A nanobody against a nematode protein kinase C

The target is protein kinase C from a nematode of the class Chromadorea, and the sequence used may be a single domain of it.

Target sequence: MSQLFNGHLKIRLIEAVDIRPTEWSKRFNNNNGAENILLDSYVNIDCDDEYHIGQSSTKPKTNHPIWNEEFQYEVHEGKIMGFSVFHDCALPPDDFVANCRLYFSDLNISTPQDVWIDLEPHGRLHVVIEIKGDLVLEG

Starting nanobody: EVQLVESGGGLVQTGDSLRLSCAASGSTSTFKLAAWFRQAPGKQRELVARVARDGSTDYADFAKVRFTISRDTAKQTVYLQMSSLRPEDTAVYYCAVAASFGDYWGQGTQVTVSS

Structure prediction before any mutation:
């Protein structure tokens, strides 16, 4: 059984590093050096793939975006936070770049946690996360 | 966890139409982006079409006249309608979605177009 979180979530989305285009972008193919393409990146933050927590601003023309943006959310039976990075295209749809996840059950209650999370397929995300509330068994 | 299952592939003749389906199971109500890719023997996997949650679409140049991507949110299904098929469309077609937890890929469905 997994644990579900009820309570208050604070996220400080600090930065990402080493992000780059993927095969989801029309401008990328597997043999070309994607490292030469600069992203206009933003992050969507969601709970359990259902509930939108927030969306960062777009940081243009950088593969080291620094957001330093804060989000707050009241979580009801939350299991997983998801962070998905997109390139903000002039015409939609935007390009998927990378994502990662955090389980609420892996976090310490009431203690801010400064962490680097591996992004798939490339890069790392730097966040500070604080949860205040209770973990309960999934029933 | 999201699981994707493609269907609708098969052997067809030049000029035929096929509709590929990609059924998603699990917690998938908030797909950010869905796509079809294809990989022909000896070639790199390539993007065919994309559809975002807001309904916007985009296509590779070879696909934008003959193929249509769509989604049915109620059934958690993504489709690729292919018409006027040509032998060069022969490939394994993969469904993929980008969701909050990650990107997910199906195992692929073979489409073979005979002359």
């Amino acid at each position: 059984m997994s644990q579900l979180f009820n309570g208050h979530l604070k996220i400080r989305l600090i930065e990402a590093v080493d992000i780059r285009p993927t095969e989801w972008s029309k401008r990328f193919n597997n043999n070309n050096g994607a490292e030469n393409i600069l992203l206009d990146s933003y992050v969507n933050i969601d709970c359990d793939d259902e509930y939108h927590i927030g969306q960062s601003s777009t940081k243009p023309k950088t593969n080291h975006p620094i957001w330093n943006e804060e989000f707050q959310y009241e979580v009801h039976e939350g299991k997983i936070m998801g962070f998905s990075v997109f390139h903000d295209c002039a015409l939609p749809p935007d390009d998927f770049v990378a994502n990662c996840r955090l389980y609420f059950s892996d976090l310490n209650i009431s203690t801010p946690q400064d962490v680097w999370i591996d992004l798939e397929p490339h890069g790392r995300l730097h966040v500070v996360i604080e949860i205040k509330g209770d973990l309960v068994l999934e029933g | 966890e999201v699981q994707l299952v493609e269907s609708g592939g098969g052997l067809v003749q030049t000029g035929d139409s096929l509709r590929l389906s990609c059924a998603a199971s699990g917690s998938t109500s908030t797909f950010k982006l869905a796509a079809w890719f294809r990989q022909a023997p000896g070639k790199q996997r390539e993007l065919v079409a994309r559809v975002a949650r807001d309904g916007s679409t985009d296509y590779a140049d070879f696909a934008k006249v003959r193929f249509t991507i769509s989604r049915d949110t109620a059934k958690q299904t993504v489709y690729l309608q292919m018409s006027s098929l040509r032998p060069e469309d022969t490939a394994v077609y993969y469904c993929a979605v980008a969701a909050s937890f990650g990107d997910y890929w199906g195992q692929g469905t073979q489409v073979t177009v005979s002359s």

Numbering runs sequentially along each chain, not by an antibody scheme. The target site combines loops bearing Trp24 and Pro93 with strands bearing Asn99 and Arg101, next to the acidic Asp46 and Asp49. The starting nanobody meets it with all three CDRs and some framework residues. All structures and outcomes here are computed, and none is an experimental finding.

Mutant 1. Four binder edits, Leu33 to Pro, Ala35 to Ser, Arg50 to Lys and Phe101 to Leu, together score far below the starting design. The original residues at 33, 35 and 50 all touch the target's Trp24, while Phe101 lies against its Ile80 and Arg101. The mutant cannot be placed reliably, and no single edit can be blamed.

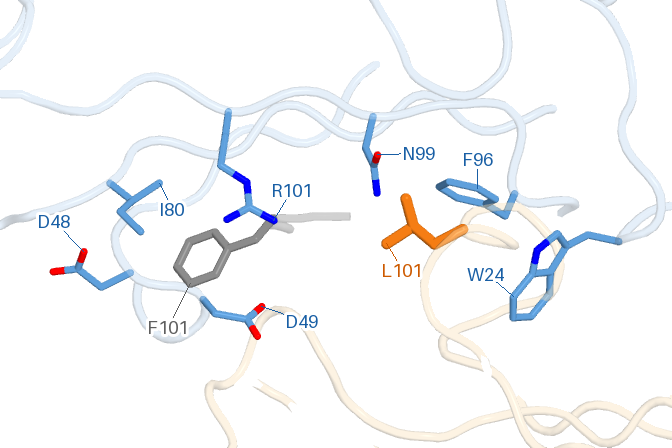
Phe101 to Leu, overlaid on the earlier pose near the target's Asp49, Ile80 and Arg101, with the old side chain gray, the new one orange and target residues blue. Throughout, dashed lines are the polar contacts of just the one model drawn; only those that persist from model to model count as bonds in the text.

Mutant 2. Ser56 to Gly, in CDR2, scores below the starting design, which remains the running best. Serine rests against the target's Pro92, whereas glycine only grazes Pro93. The binder's Gly102 also loses its backbone hydrogen bond to the target's Asn99. Even this small side chain may help steady the pose.

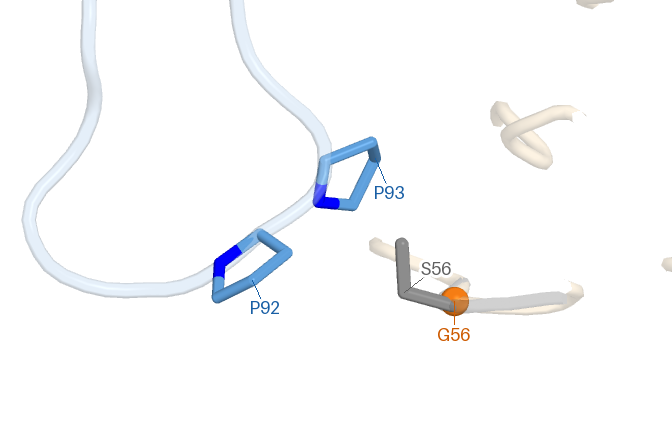
Ser56 to Gly, beside the target's Pro92 and Pro93.

Mutant 3. Thr30 to Arg, in CDR1, scores level with the running best and is not kept. Threonine makes several hydrogen bonds to the target's Asp49. Arginine might seem suited to Asp49 and Glu50, but it only brushes them and forms no salt bridge. The threonine's bonds appear dispensable.

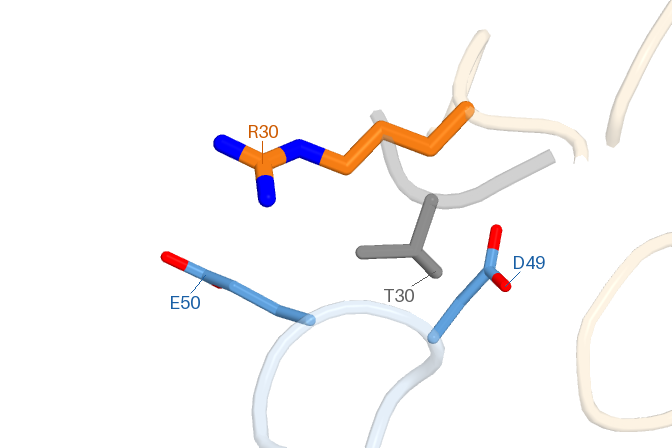
Thr30 to Arg, near the target's Asp49 and Glu50.

Mutant 4. With Leu33 to Gly, in CDR1, the design scores far below the running best and has no dependable pose. Leucine fits among the target's Trp24, Phe86 and Pro93. Removing its side chain probably empties a hydrophobic contact on which the surrounding interface depends.

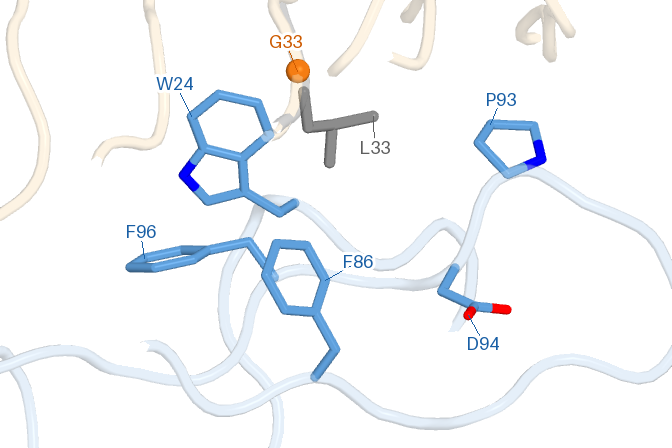
Leu33 to Gly, overlaid on the earlier pose among the target's Trp24, Phe86 and Pro93.

Mutant 5. Asp103 to Glu, in CDR3, scores above the running best and takes its place. Both side chains lie against the target's Phe96, but glutamate also hydrogen-bonds to Trp24, probably because its extra methylene brings the carboxylate within reach of the indole. The binder's Ser100 gains backbone hydrogen bonds to the target's Ser84 and Asn99.

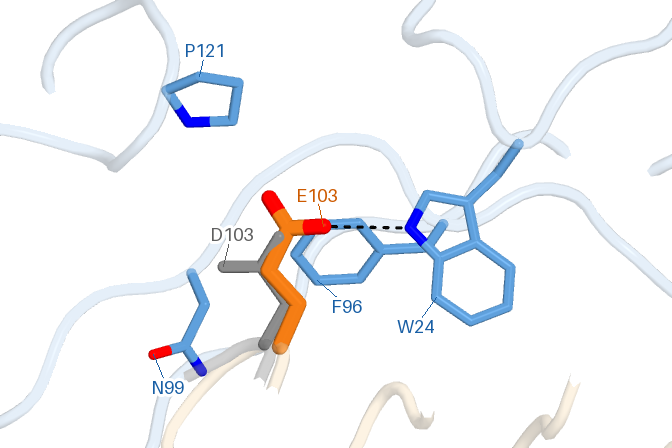
Asp103 to Glu, beside the target's Trp24 and Phe96.

Mutant 6. Gly102 to Gln, in CDR3, scores above the running best and is carried forward with Glu103. Glutamine keeps the backbone hydrogen bond to the target's Asn99 and adds a side-chain bond to its Arg101. The binder's Ala99 also gains a backbone bond to that asparagine. These gains plausibly outweigh the bonds Ser100 loses to the target's Asp46 and Ser84.

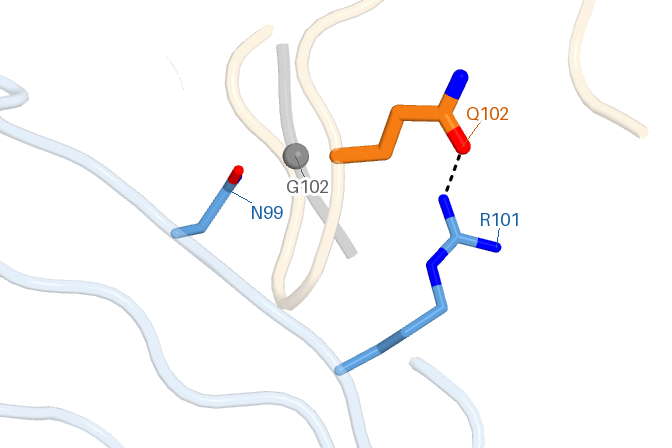
Gly102 to Gln, with the target's Asn99 and Arg101.

Mutant 7. Phe101 to Gln, in CDR3, scores far below the running best and is dropped. Glutamine touches the same target residues as the ring, Asp49, Ile80 and Arg101, but makes no hydrogen bonds to them. In this loop it seems to give up hydrophobic surface without polar compensation.

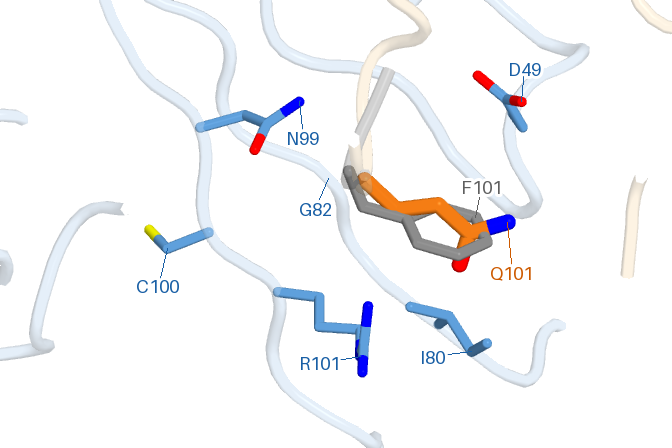
Phe101 to Gln, among the target's Asp49, Ile80 and Arg101.

Mutant 8. Ala98 to Ile, in CDR3, leaves the score about unchanged and is not adopted. Either residue contacts the target's Trp24 and Phe96. Elsewhere, the binder's Arg53 gains a salt bridge to the target's Asp49 while Ala99 loses its backbone bond to Asn99, so gains and losses may cancel.

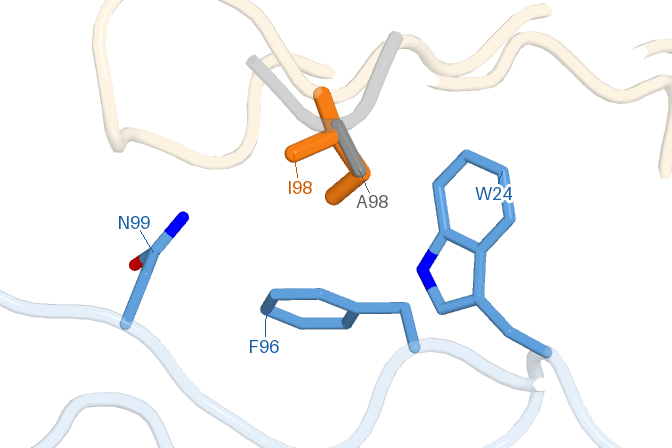
Ala98 to Ile, against the target's Trp24 and Phe96.

Mutant 9. Combining Thr30 to Glu, Leu33 to Phe, Ala96 to Gly and Ala99 to Val gives a mutant that scores far below the running best, with no trustworthy pose. Glu30 puts an acid where threonine bonds to the target's Asp49, and the edits at 33 and 96 alter two contacts with Trp24. Repulsion and poor fit are both plausible but cannot be separated.

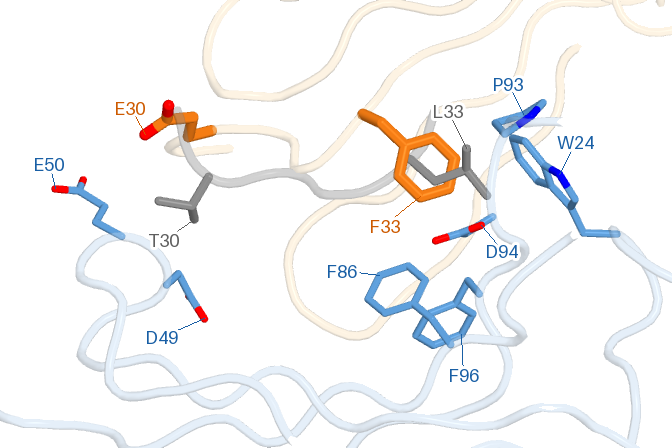
Leu33 to Phe and Thr30 to Glu, with the target's Trp24, Asp49, Glu50 and Phe86.

Mutant 10. Ala99 to Pro, in CDR3, scores far below the running best. Alanine's backbone hydrogen-bonds to the target's Asn99, while proline makes only glancing contact, and the binder's Gln102 loses its backbone bond to that residue too. Proline lacks an amide hydrogen and restricts the backbone, which probably disturbs the loop's pairing with the target strand.

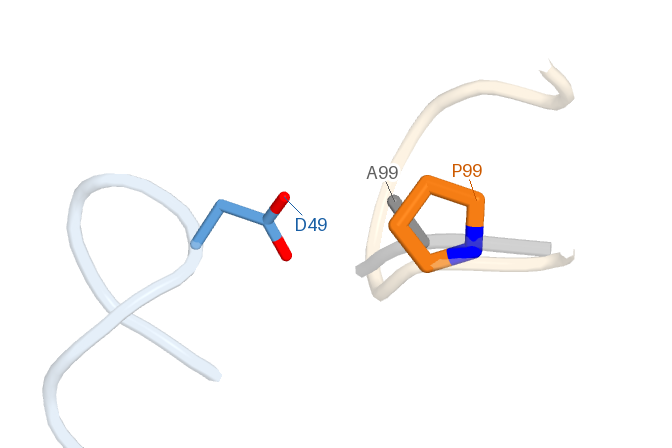
Ala99 to Pro, near the target's Asp49.

Mutant 11. Ala98 to Ile, Ala99 to Leu, Phe101 to Gln and Gln102 to Arg together score above the running best, and all four are kept. Ile98 meets the target's Trp24 and Phe96, and Leu99 adds contact with Asp49 while retaining the backbone bond to Asn99. Gln101 now hydrogen-bonds to the target's Asp49 and Arg101 through both backbone and side chain. The binder's Arg102 keeps its backbone bond but brings a like charge close to the target's Arg101. The contrast with mutant 7 suggests that glutamine depends on its neighbours, though this mutant alone cannot apportion credit.

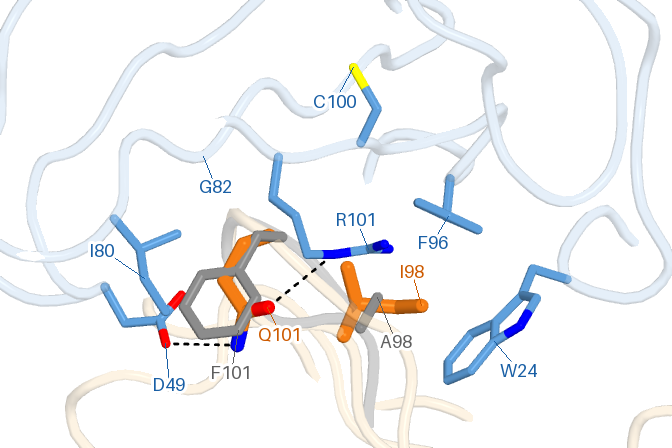
Phe101 to Gln and Ala98 to Ile, with the target's Trp24, Asp49, Phe96 and Arg101.

Mutant 12. The reversal Ile98 to Ala scores below the new running best. Alanine still touches the target's Trp24 and Phe96, and the binder's Glu103 is no longer close to the like charge of the target's Glu23. Isoleucine's bulk probably fills the space by the aromatic rings better in this loop, although it brings no gain in mutant 8.

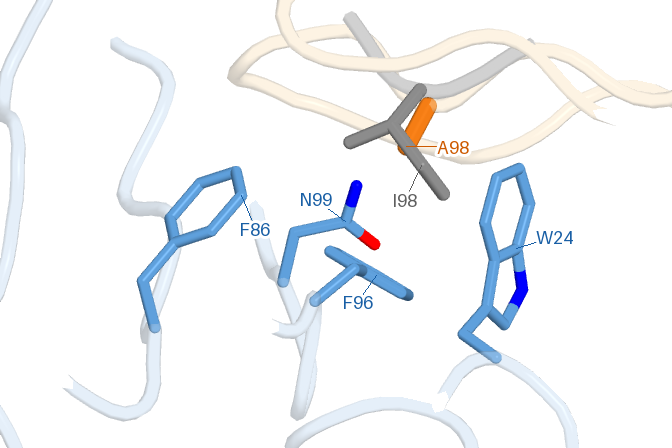
Ile98 to Ala, beside the target's Trp24 and Phe96.

Mutant 13. Ala35 to Pro, Asp54 to Leu, Leu99 to Lys and Glu103 to Asp jointly score far below the running best, and the pose becomes uncertain. Ala35 and Glu103 both engage the target's Trp24, Leu99 bonds to Asn99, and Asp54 only skims Pro92. Proline may distort the binder's strand, and Asp103 undoes an earlier gain, but neither effect is isolated here.

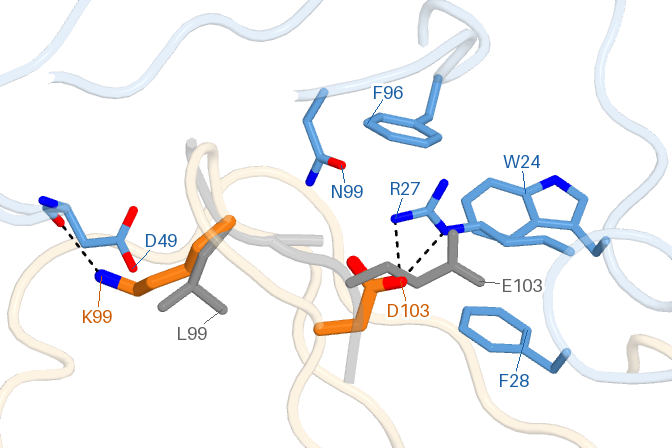
Leu99 to Lys and Glu103 to Asp, near the target's Trp24, Asp49, Phe96 and Asn99.

Mutant 14. Ile98 to Thr scores below the running best. Threonine is also branched and still contacts the target's Trp24 and Phe96, but it is smaller and carries a hydroxyl. As with alanine, the likely cost is less nonpolar surface against the rings.

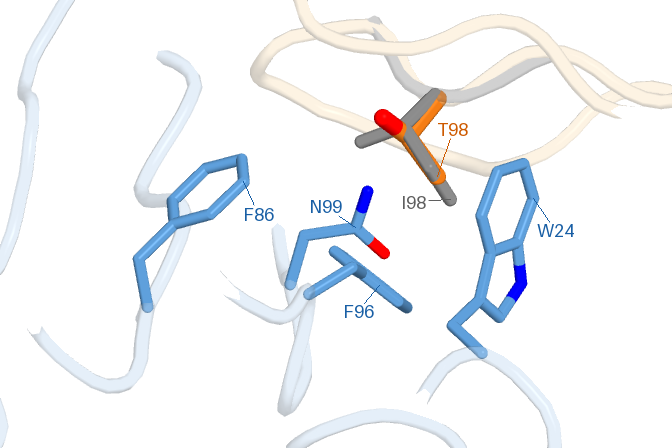
Ile98 to Thr, next to the target's Trp24 and Phe96.

Mutant 15. Changing Gln101 to Phe scores below the running best, so glutamine stays. The ring keeps contact with the target's Asp49, Ile80 and Arg101, but of glutamine's hydrogen bonds only the backbone bond to that arginine survives. The binder's Ser100 also trades bonds to the target's Asp46 and Gly82 for one to Asp49. Read with mutant 7, this suggests glutamine wins only when the loop lets it form its bonds.

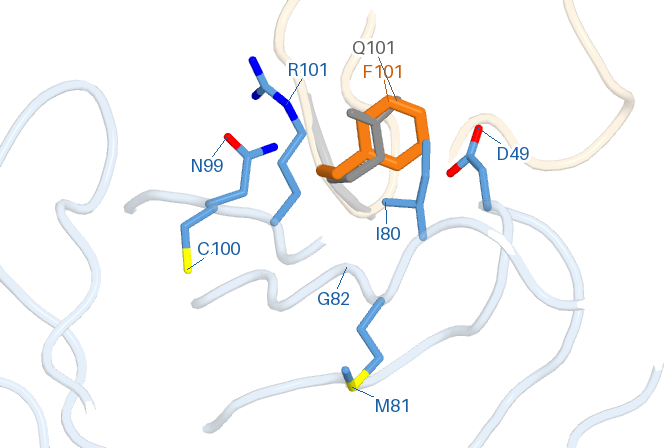
Gln101 to Phe, among the target's Asp49, Ile80, Gly82 and Arg101.

Mutant 16. Ala96 to Leu, at the base of CDR3, scores far below the running best. Leucine still touches the target's Trp24, but the binder's Leu33 loses contact with Pro93, its Phe37 with Glu23, and its Arg50 no longer bonds to the Trp24 backbone. The larger side chain probably crowds the tryptophan and shifts the binder.

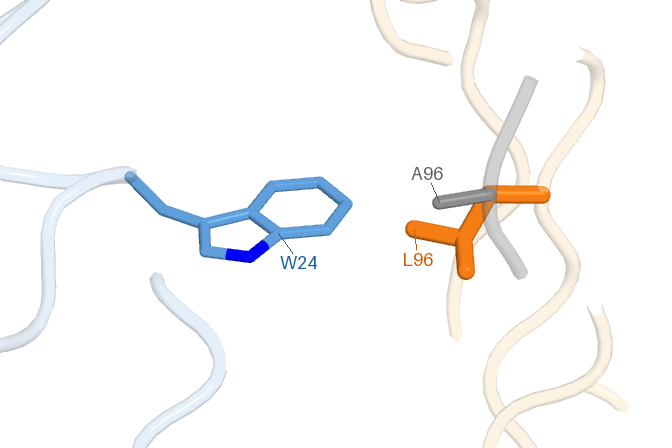
Ala96 to Leu, against the target's Trp24.

Mutant 17. The set Ser56 to Thr, Ile98 to Leu, Leu99 to Val and Arg102 to Val scores far below the running best and yields no reliable pose. The replaced residues contact the target's Pro92, Trp24, Phe96, Asp49 and Asn99. Two branched valines might reshape CDR3, but without new contacts to compare, the cause remains open.

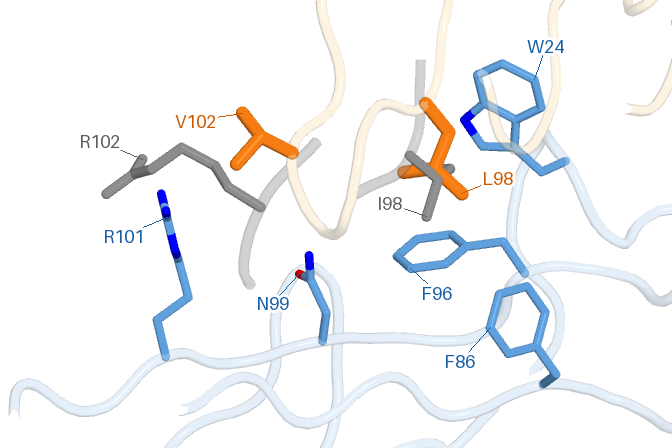
Ile98 to Leu and Arg102 to Val, with the target's Trp24, Phe96, Asn99 and Arg101.

The best design overall is mutant 11, which scores far above the start and has a confidently predicted interface. Its five differences from the start all lie in CDR3: Ile98, Leu99, Gln101, Arg102 and Glu103.

Final nanobody: EVQLVESGGGLVQTGDSLRLSCAASGSTSTFKLAAWFRQAPGKQRELVARVARDGSTDYADFAKVRFTISRDTAKQTVYLQMSSLRPEDTAVYYCAVILSQREYWGQGTQVTVSS

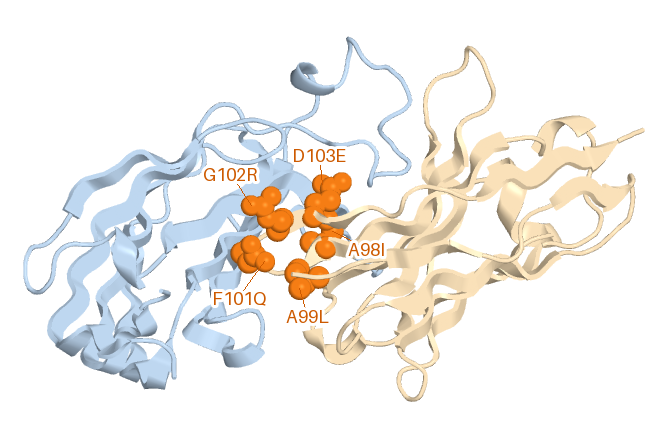
The final complex, with the target pale blue, the binder pale orange and the side chains that differ from the start as orange spheres.

The predictions favor a binder that fits closely around the target's Trp24. That means the hydrophobic Leu33, a small residue at binder position 96, and Glu103 long enough to hydrogen-bond to the ring. In the final loop, position 98 prefers isoleucine to smaller or more polar residues. Ser56 is worth keeping against the target's Pro92, while Thr30 tolerates arginine. The binder's Lys32, Arg45, Arg50 and Asp58 form salt bridges with the target's Asp46, Glu23, Asp95 and Lys26, respectively, though none is tested alone.

Along the strands, the predictions favor backbone hydrogen bonds from binder positions 99 and 102 to the target's Asn99. Binder position 101 suits glutamine where it can bond to the target's Asp49 and Arg101, and phenylalanine where it cannot. At 102, glutamine improves on glycine, while arginine's own contribution is unknown. They disfavor glycine at 33 or 56, added bulk at 96 and proline at 99, and they suggest judging neighbouring CDR3 edits together.